# Side-chain edits in a nanobody designed against a DUF3310 domain-containing protein

The starting design is a 120-residue nanobody (VHH) modelled against a largely helical surface of a DUF3310 domain-containing protein. All structures and outcomes are computational predictions, untested by experiment.

Target sequence: MPQPKVDMVNHPPHYSNPNKKLETIDKIEDSVQFAPDPILGGLQWQVLKYLDRIWLKGNPKQDAEKALWYLKRLIAKLD

Starting binder sequence: QVQLQESGGGLVQPGGSLRLSCAASGLISGFSFMSWYRQAPGKERELVATTTSGRGSTQYADSVKGRFTISRDNAKNTVSLQMNSLKPEDTAVYYCNLVLIGDEPIDEYWGQGTQVTVSS

In silico complex, binder last:
Amino acid sequence: MPQPKVDMVNHPPHYSNPNKKLETIDKIEDSVQFAPDPILGGLQWQVLKYLDRIWLKGNPKQDAEKALWYLKRLIAKLD
Amino acid sequence: QVQLQESGGGLVQPGGSLRLSCAASGLISGFSFMSWYRQAPGKERELVATTTSGRGSTQYADSVKGRFTISRDNAKNTVSLQMNSLKPEDTAVYYCNLVLIGDEPIDEYWGQGTQVTVSS
């Protein structure tokens, strides 16, 4: 009967890893920090969030459509 | 529902300093930008400085870089603007702004403004 080693308990599956969520937030913040104003940054944030989770919540078409909605709003606020 | 209250405006001589504060009341959860804008008479409102809730990244308008410093206390939901080496061109109403990114929609809040006057 095989016994798990301590090393096998240290790294949960990467889609269930609680640090994955923090790294995703950090990556999005790193990207939006260059936005010329907070509303543009907020719209960019929503696009990135829905694309980052697109395969994780069970409705990838809906998440793509949400990202598109925010991207269209972002485009509309640019000259 | 969030409400923003600015304080710290007033009359100051050129070269002087002021510190503006903005306190947010209400529940703030999620990622946010807290910012200062200003509007001089007859001019468009312009972004002066912004900071984020996460890593506290900051950006400044070129006209205030090196003179103004934005800081944020996330525990107290307070943002401050330290304004040094003030010039007559800095005369404006200064507005606190919060952009809160929740699930949906993006929420934007404004304070009532505080007057800064730099008189020669």
């Amino acid at each position: 009967m095989p016994q798990p080693k301590v090393d096998m308990v240290n790294h949960p599956p990467h889609y269930s890893n609680p640090n994955k969520k923090l790294e995703t937030i950090d990556k999005i913040e790193d990207s939006v920090q260059f936005a010329p104003d907070p509303i543009l940054g907020g719209l960019q944030w929503q696009v990135l969030k829905y694309l980052d989770r697109i395969w994780l919540k069970g409705n990838p078409k809906q998440d793509a459509e949400k990202a598109l909605w925010y991207l269209k709003r972002l485009i509309a606020k640019l000259d | 529902q969030v409400q923003l209250q600015e304080s710290g405006g007033g009359l100051v001589q050129p070269g002087g300093s002021l510190r503006l504060s903005c306190a947010a009341s209400g529940l703030i959860s999620g990622f946010s930008f807290m910012s200062w804008y200003r509007q001089a008479p007859g001019k468009e409102r312009e972004l002066v400085a912004t900071t984020t809730s996460g890593r506290g990244s900051t950006q400044y308008a070129d006209s205030v870089k090196g003179r103004f410093t934005i800081s944020r206390d996330n525990a107290k939901n307070t943002v401050s603007l330290q304004m040094n080496s003030l010039k007559p061109e800095d005369t404006a109403v200064y507005y606190c702004n919060l952009v809160l990114i929740g699930d949906e929609p993006i929420d934007e809040y404004w304070g009532q403004g505080t007057q800064v006057t730099v008189s020669s």

Numbering is sequential along each chain, not by an antibody scheme. The binder's CDR2 faces target D26, D30 and Q33 through A35, while CDR1 lies against target E29, V32, P38, G41 and W45. CDR3 covers target P38, I39, G42, L43 and W45 and reaches Q46, K49, Y50 and Y70. Binder framework residue L47 rests on target D37. Every edit is made to the binder, on the best design so far, called the template.

Design 1. S57Y replaces a CDR2 serine that touches and hydrogen-bonds to target Q33. Against the starting template, predicted binding is stronger. Y57 still lies on Q33 and now also contacts target D30 and hydrogen-bonds to it. The ring probably helps by covering more of the helix while carrying a hydroxyl out to the carboxylate. S57Y is carried forward.

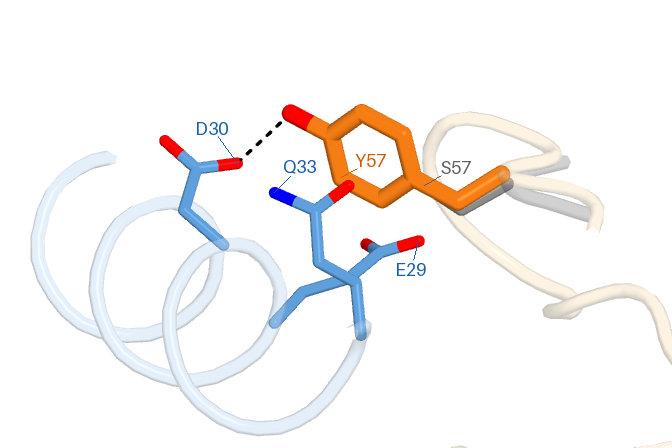
S57Y beside target E29, D30 and Q33, with the old side chain in gray, the new one in orange and target residues in blue. Throughout, dashed lines are the polar contacts of just the one model drawn; the text goes by what most predictions agree on, which may be fewer bonds.

Design 2. F31M changes a CDR1 phenylalanine that rests against target E29, V32 and W45. With it in place, predicted binding is about the same as for the template. M31 keeps E29 and W45 but loses V32, while binder T52 and G54 pick up E29 and binder I106 reaches target Y70. A flexible, nonpolar methionine seems an adequate substitute for the ring. The template keeps F31.

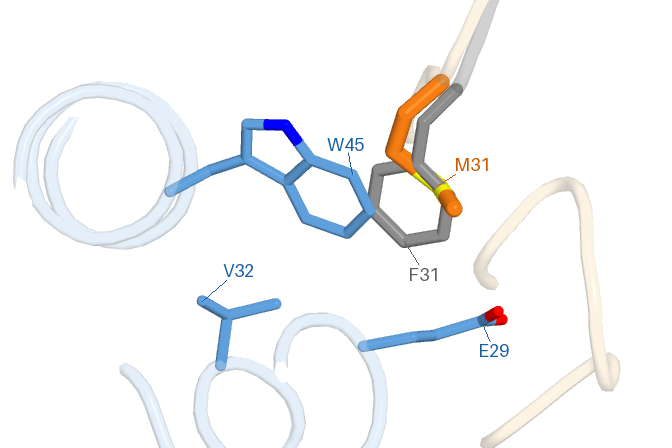
F31M with target E29, V32 and W45.

Design 3. F31L puts leucine against the same target E29, V32 and W45. Predicted affinity decreases relative to the template. L31 touches the same residues as methionine, and binder T52 and G54 again gain E29, so these contacts do not explain the difference. The shorter, branched side chain may fit less closely against W45. F31 stays.

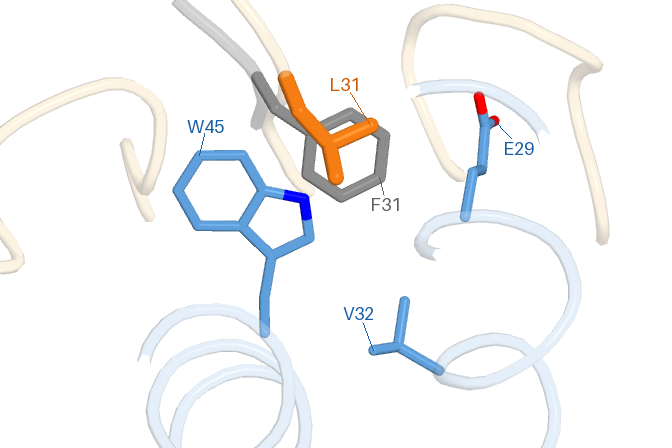
F31L with target E29, V32 and W45.

Design 4. R55K alters a CDR2 arginine that forms salt bridges with target D26 and D30 and a backbone hydrogen bond to E29. The prediction is improved binding over the template. K55 gives up the D26 salt bridge but still touches that residue, keeps the D30 and E29 bonds, and lies along E29. Binder T52 and G54 also gain E29, as they did without benefit in designs 2 and 3. Lysine may simply fit this acidic patch better while retaining the positive charge. R55K joins the template.

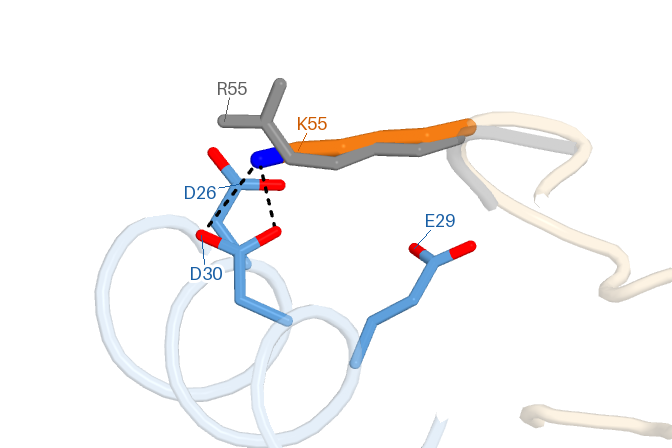
R55K with target D26, E29 and D30, the old binder laid onto the new pose.

Design 5. Y57T exchanges the tyrosine, now lying across target E29, D30 and Q33 and hydrogen-bonded to D30, for threonine. The variant is expected to bind far less tightly than the template. T57 touches and hydrogen-bonds to Q33 alone, much as serine did. Binder T52 shifts from E29 to Q33, and binder G54 loses its bond to E29. A short side chain apparently cannot reach D30 and may leave the loop less well seated. Y57 is retained.

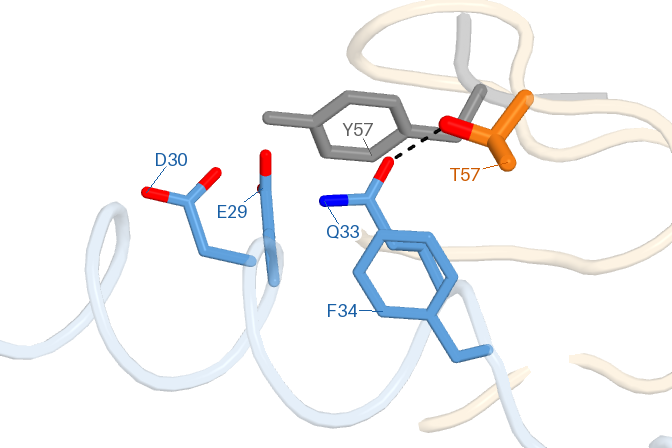
Y57T with target E29, D30, Q33 and F34.

Design 6. F33N replaces the CDR1 ring that covers target V32, P38 and G41. Of the two designs, the template is by far the better predicted binder. N33 touches only P38. Glycine has no side chain, so G41 leaves a shallow space on the helix that a small polar amide probably cannot fill. The edit is dropped.

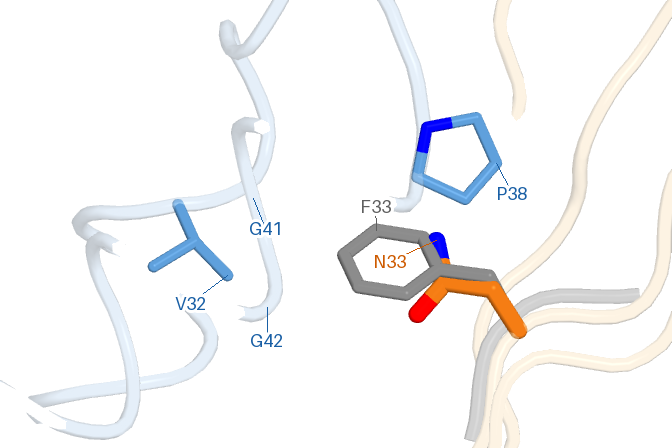
F33N with target V32, P38, G41 and G42.

Design 7. I106A shortens a CDR3 isoleucine that sits on target G42, L43 and Q46. Compared with the template, modelled binding is much weaker. A106 only grazes Q46, and binder Q59 loses contact with target F34. The likely cost is the loss of buried nonpolar surface over G42 and L43. The template keeps I106.

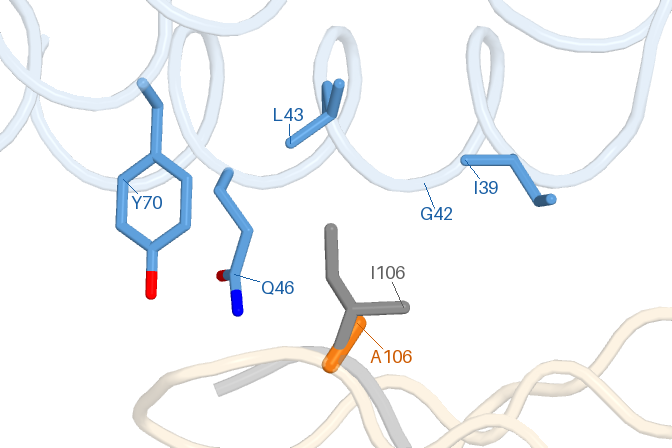
I106A with target I39, G42, L43, Q46 and Y70.

Design 8. V99A trims a CDR3 valine in contact with target P38 and I39. With this edit, predicted binding falls far below that of the template. A99 makes only marginal contact with P38. In CDR2, binder T52 and G54 lose contacts with target E29, and K55 with D26, although binder E104 gains contacts with target Y50 and Y70. Valine's methyl groups appear to fill a hydrophobic site and may steady the whole pose. V99 stays.

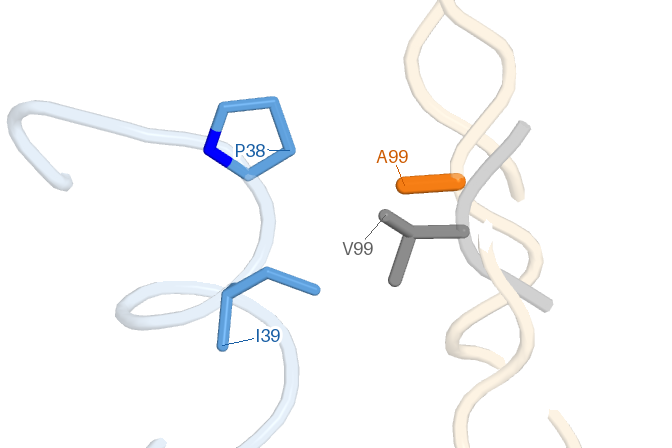
V99A with target P38 and I39.

Design 9. K55R and D103E are made together. Binder K55 touches target D26 and E29 and forms a salt bridge with D30, while CDR3 residue D103 has a backbone hydrogen bond with target K49. Predicted affinity is lower than the template's. R55 regains the D26 salt bridge, but neither it nor binder T52 now lies against E29. E103 keeps the K49 bond. The result agrees with the preference for lysine in design 4, though the effect of D103E cannot be separated. Neither edit is kept.

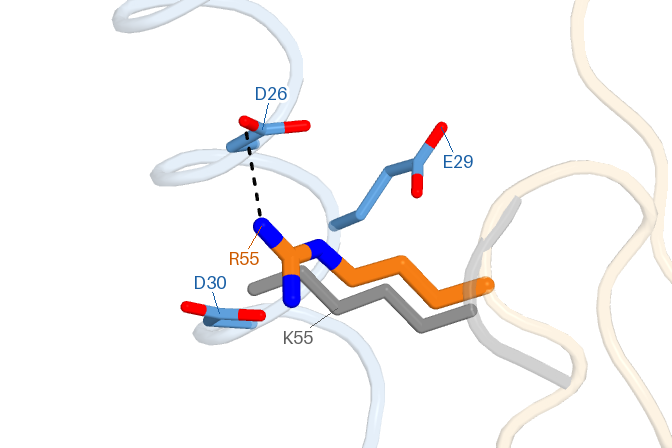
K55R with target D26, E29 and D30.

Design 10. F33W enlarges the ring over target V32, P38 and G41. Binding is predicted to improve relative to the template. W33 keeps these contacts and extends to target G42. Elsewhere, binder F31 loses V32, G54 its bond to E29, and Q59 its contact with F34. The broad indole probably outweighs these losses by covering the flat surface at the adjacent glycines. F33W is carried forward.

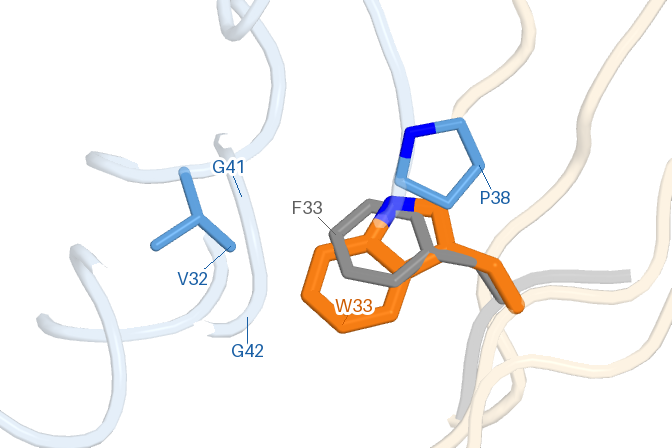
F33W with target V32, P38, G41 and G42.

Design 11. E104D and P105G change neighbouring CDR3 residues. E104 has a salt bridge with target K66 and backbone hydrogen bonds with Q46 and Y70, which P105 only brushes. The variant should, by prediction, bind more tightly than the template. D104 keeps the salt bridge, lies against K66 and hydrogen-bonds to target Y50 and Y70, while the G105 backbone bonds to Q46 and Y70. Glycine supplies the amide hydrogen and flexibility that proline lacks, and the shorter acid may suit the resulting loop. Neither edit can be credited alone, and both enter the template.

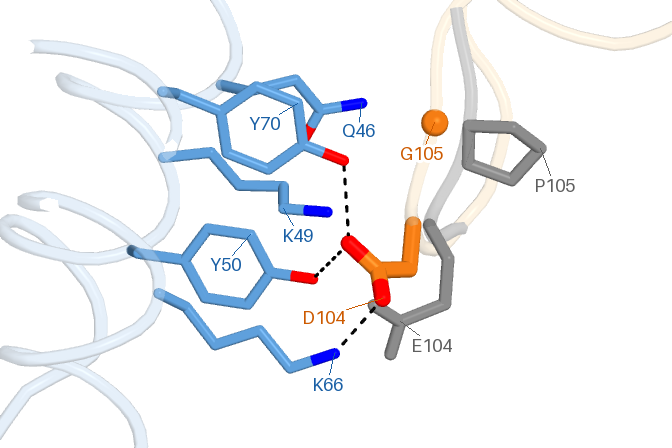
E104D and P105G with target Q46, K49, Y50, K66 and Y70.

Design 12. S35H and D104S pair a change in CDR1, where S35 scarcely meets target P38, with removal of the acid that engages target Y50, K66 and Y70. Between template and variant, the prediction strongly favors the template. The variant cannot be placed reliably on the target, so its contacts are unknown. Histidine might crowd P38, and serine cannot form the K66 salt bridge, but either or both could be responsible. Both are discarded.

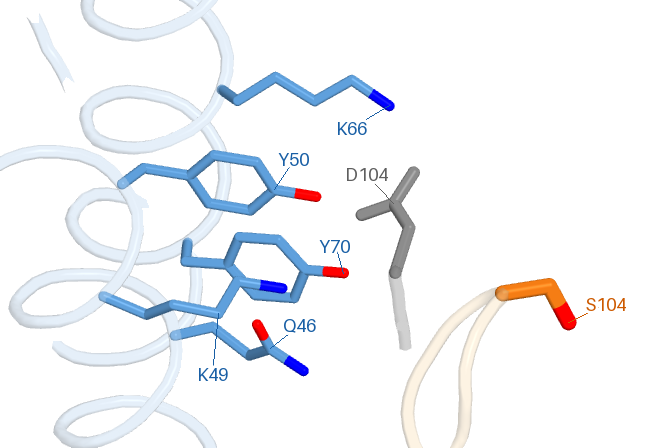
D104S with target Q46, K49, Y50, K66 and Y70, the variant laid onto the earlier design's pose.

Design 13. W33Q substitutes glutamine for the indole spanning target V32, P38, G41 and G42. Against the template, computed binding is far weaker. Q33 of the binder reaches only P38, as asparagine did, although binder I101 gains target Q46 and I106 gains Y70. The pattern suggests that this site needs a broad aromatic face, which neither amide supplies. W33 remains.

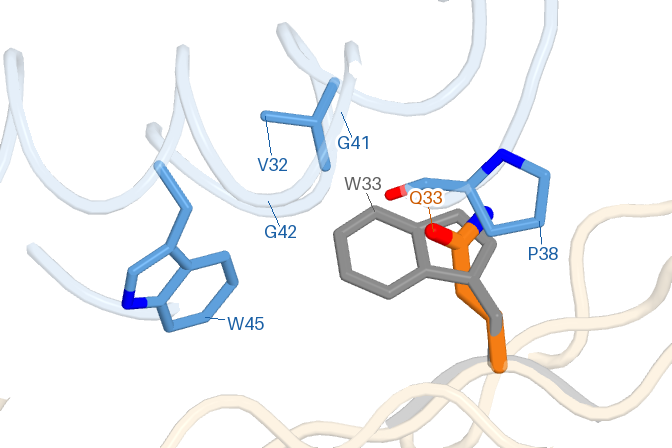
W33Q with target V32, P38, G41, G42 and W45.

Design 14. F31V and I106V shrink two nonpolar residues, the first touching target E29 and W45, the second G42, L43 and Q46. With both in place, predicted binding is weaker than for the template. V31 loses E29, and V106 loses Q46. Reduced coverage is a plausible cause, in line with designs 3 and 7, but the share of each edit is unknown. The template is unchanged.

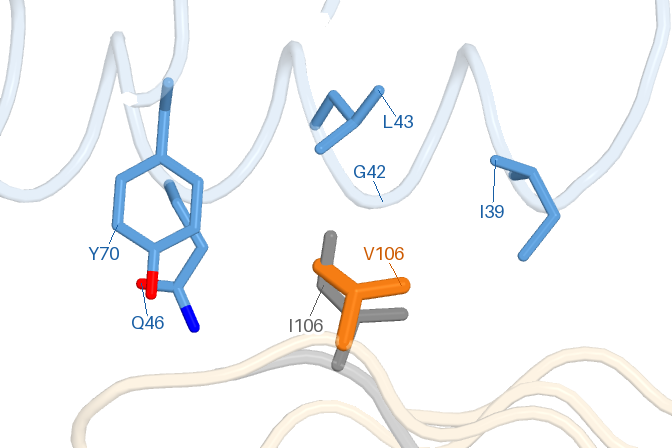
I106V with target I39, G42, L43, Q46 and Y70.

Design 15. Y57N and D104S alter both the tyrosine at target E29, D30 and Q33 and the aspartate at target Y50, K66 and Y70. Predicted affinity drops sharply relative to the template. N57 touches only Q33, and S104 has just a backbone hydrogen bond with Y70. Binder L47, T52 and K55 lose contacts with target D37, E29 and D26 respectively, while F31 regains V32. Losing both the D30 bond and the K66 salt bridge could explain the drop, though D104S is not tested alone. Neither edit is adopted.

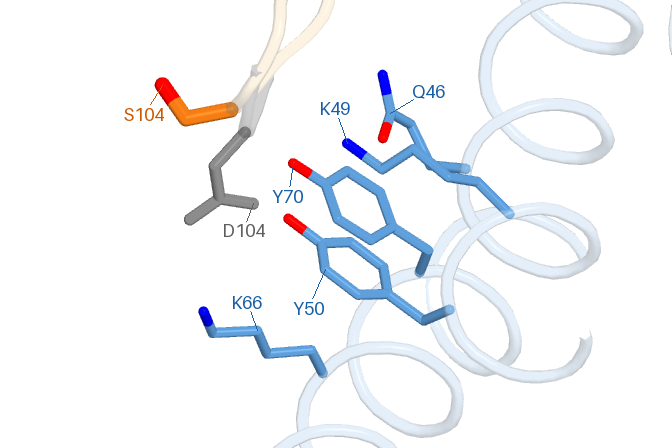
D104S with target Q46, K49, Y50, K66 and Y70.

Design 16. Y57Q replaces the tyrosine that touches target E29 and Q33 and hydrogen-bonds to D30. The prediction is weakened binding relative to the template. Q57 lies on Q33 and F34 but misses E29 and D30. Binder L47, T52 and K55 lose the same contacts as in design 15, while T52 gains target Q33 and binder Q59 gains F34. Glutamine's length may preserve some packing, but it apparently cannot replace the ring and its hydroxyl. Y57 is kept.

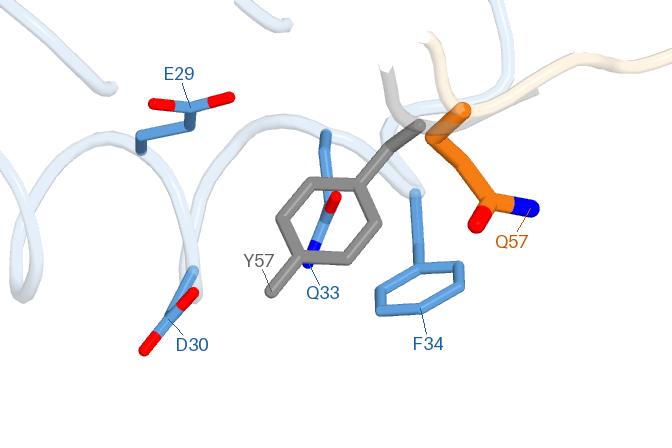
Y57Q with target E29, D30, Q33 and F34.

The best design overall is design 11, which carries F33W, R55K, S57Y, E104D and P105G. It is predicted to bind far better than the starting design, and its interface is modelled with confidence.

Final binder sequence: QVQLQESGGGLVQPGGSLRLSCAASGLISGFSWMSWYRQAPGKERELVATTTSGKGYTQYADSVKGRFTISRDNAKNTVSLQMNSLKPEDTAVYYCNLVLIGDDGIDEYWGQGTQVTVSS

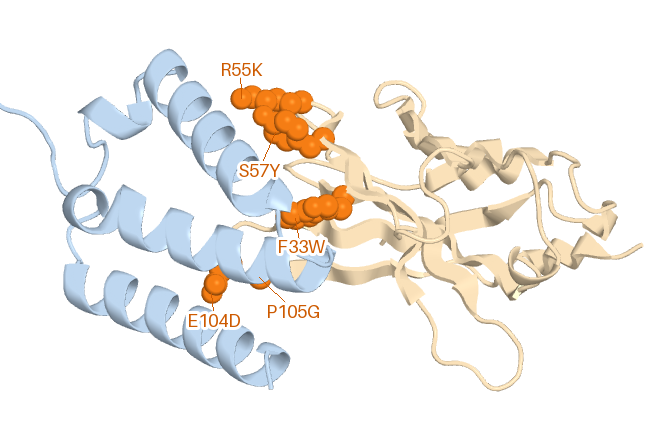
The final complex, with the target in pale blue, the binder in pale orange and side chains that differ from the start as orange spheres.

Against this target, the predictions favor a well-filled nonpolar centre flanked by complementary charges. At the centre, binder position 33 prefers a large aromatic, tryptophan over phenylalanine, across target V32, P38, G41 and G42. Valine at binder 99 covers target P38 and I39, isoleucine at 106 covers G42, L43 and Q46, and phenylalanine or methionine at 31 lies against W45. On the acidic flank, the predictions favor binder lysine 55 and tyrosine 57, both reaching target D30. On the other flank they favor binder aspartate 104 together with glycine 105, engaging target Q46, Y50, K66 and Y70.

The predictions argue against amides at binder 33, alanine at 99 or 106, leucine at 31, and smaller polar residues in place of tyrosine 57. S35H, D103E, D104S, F31V and I106V appear only in pairs with weaker predicted binding, so they warrant caution, but their individual effects remain unresolved.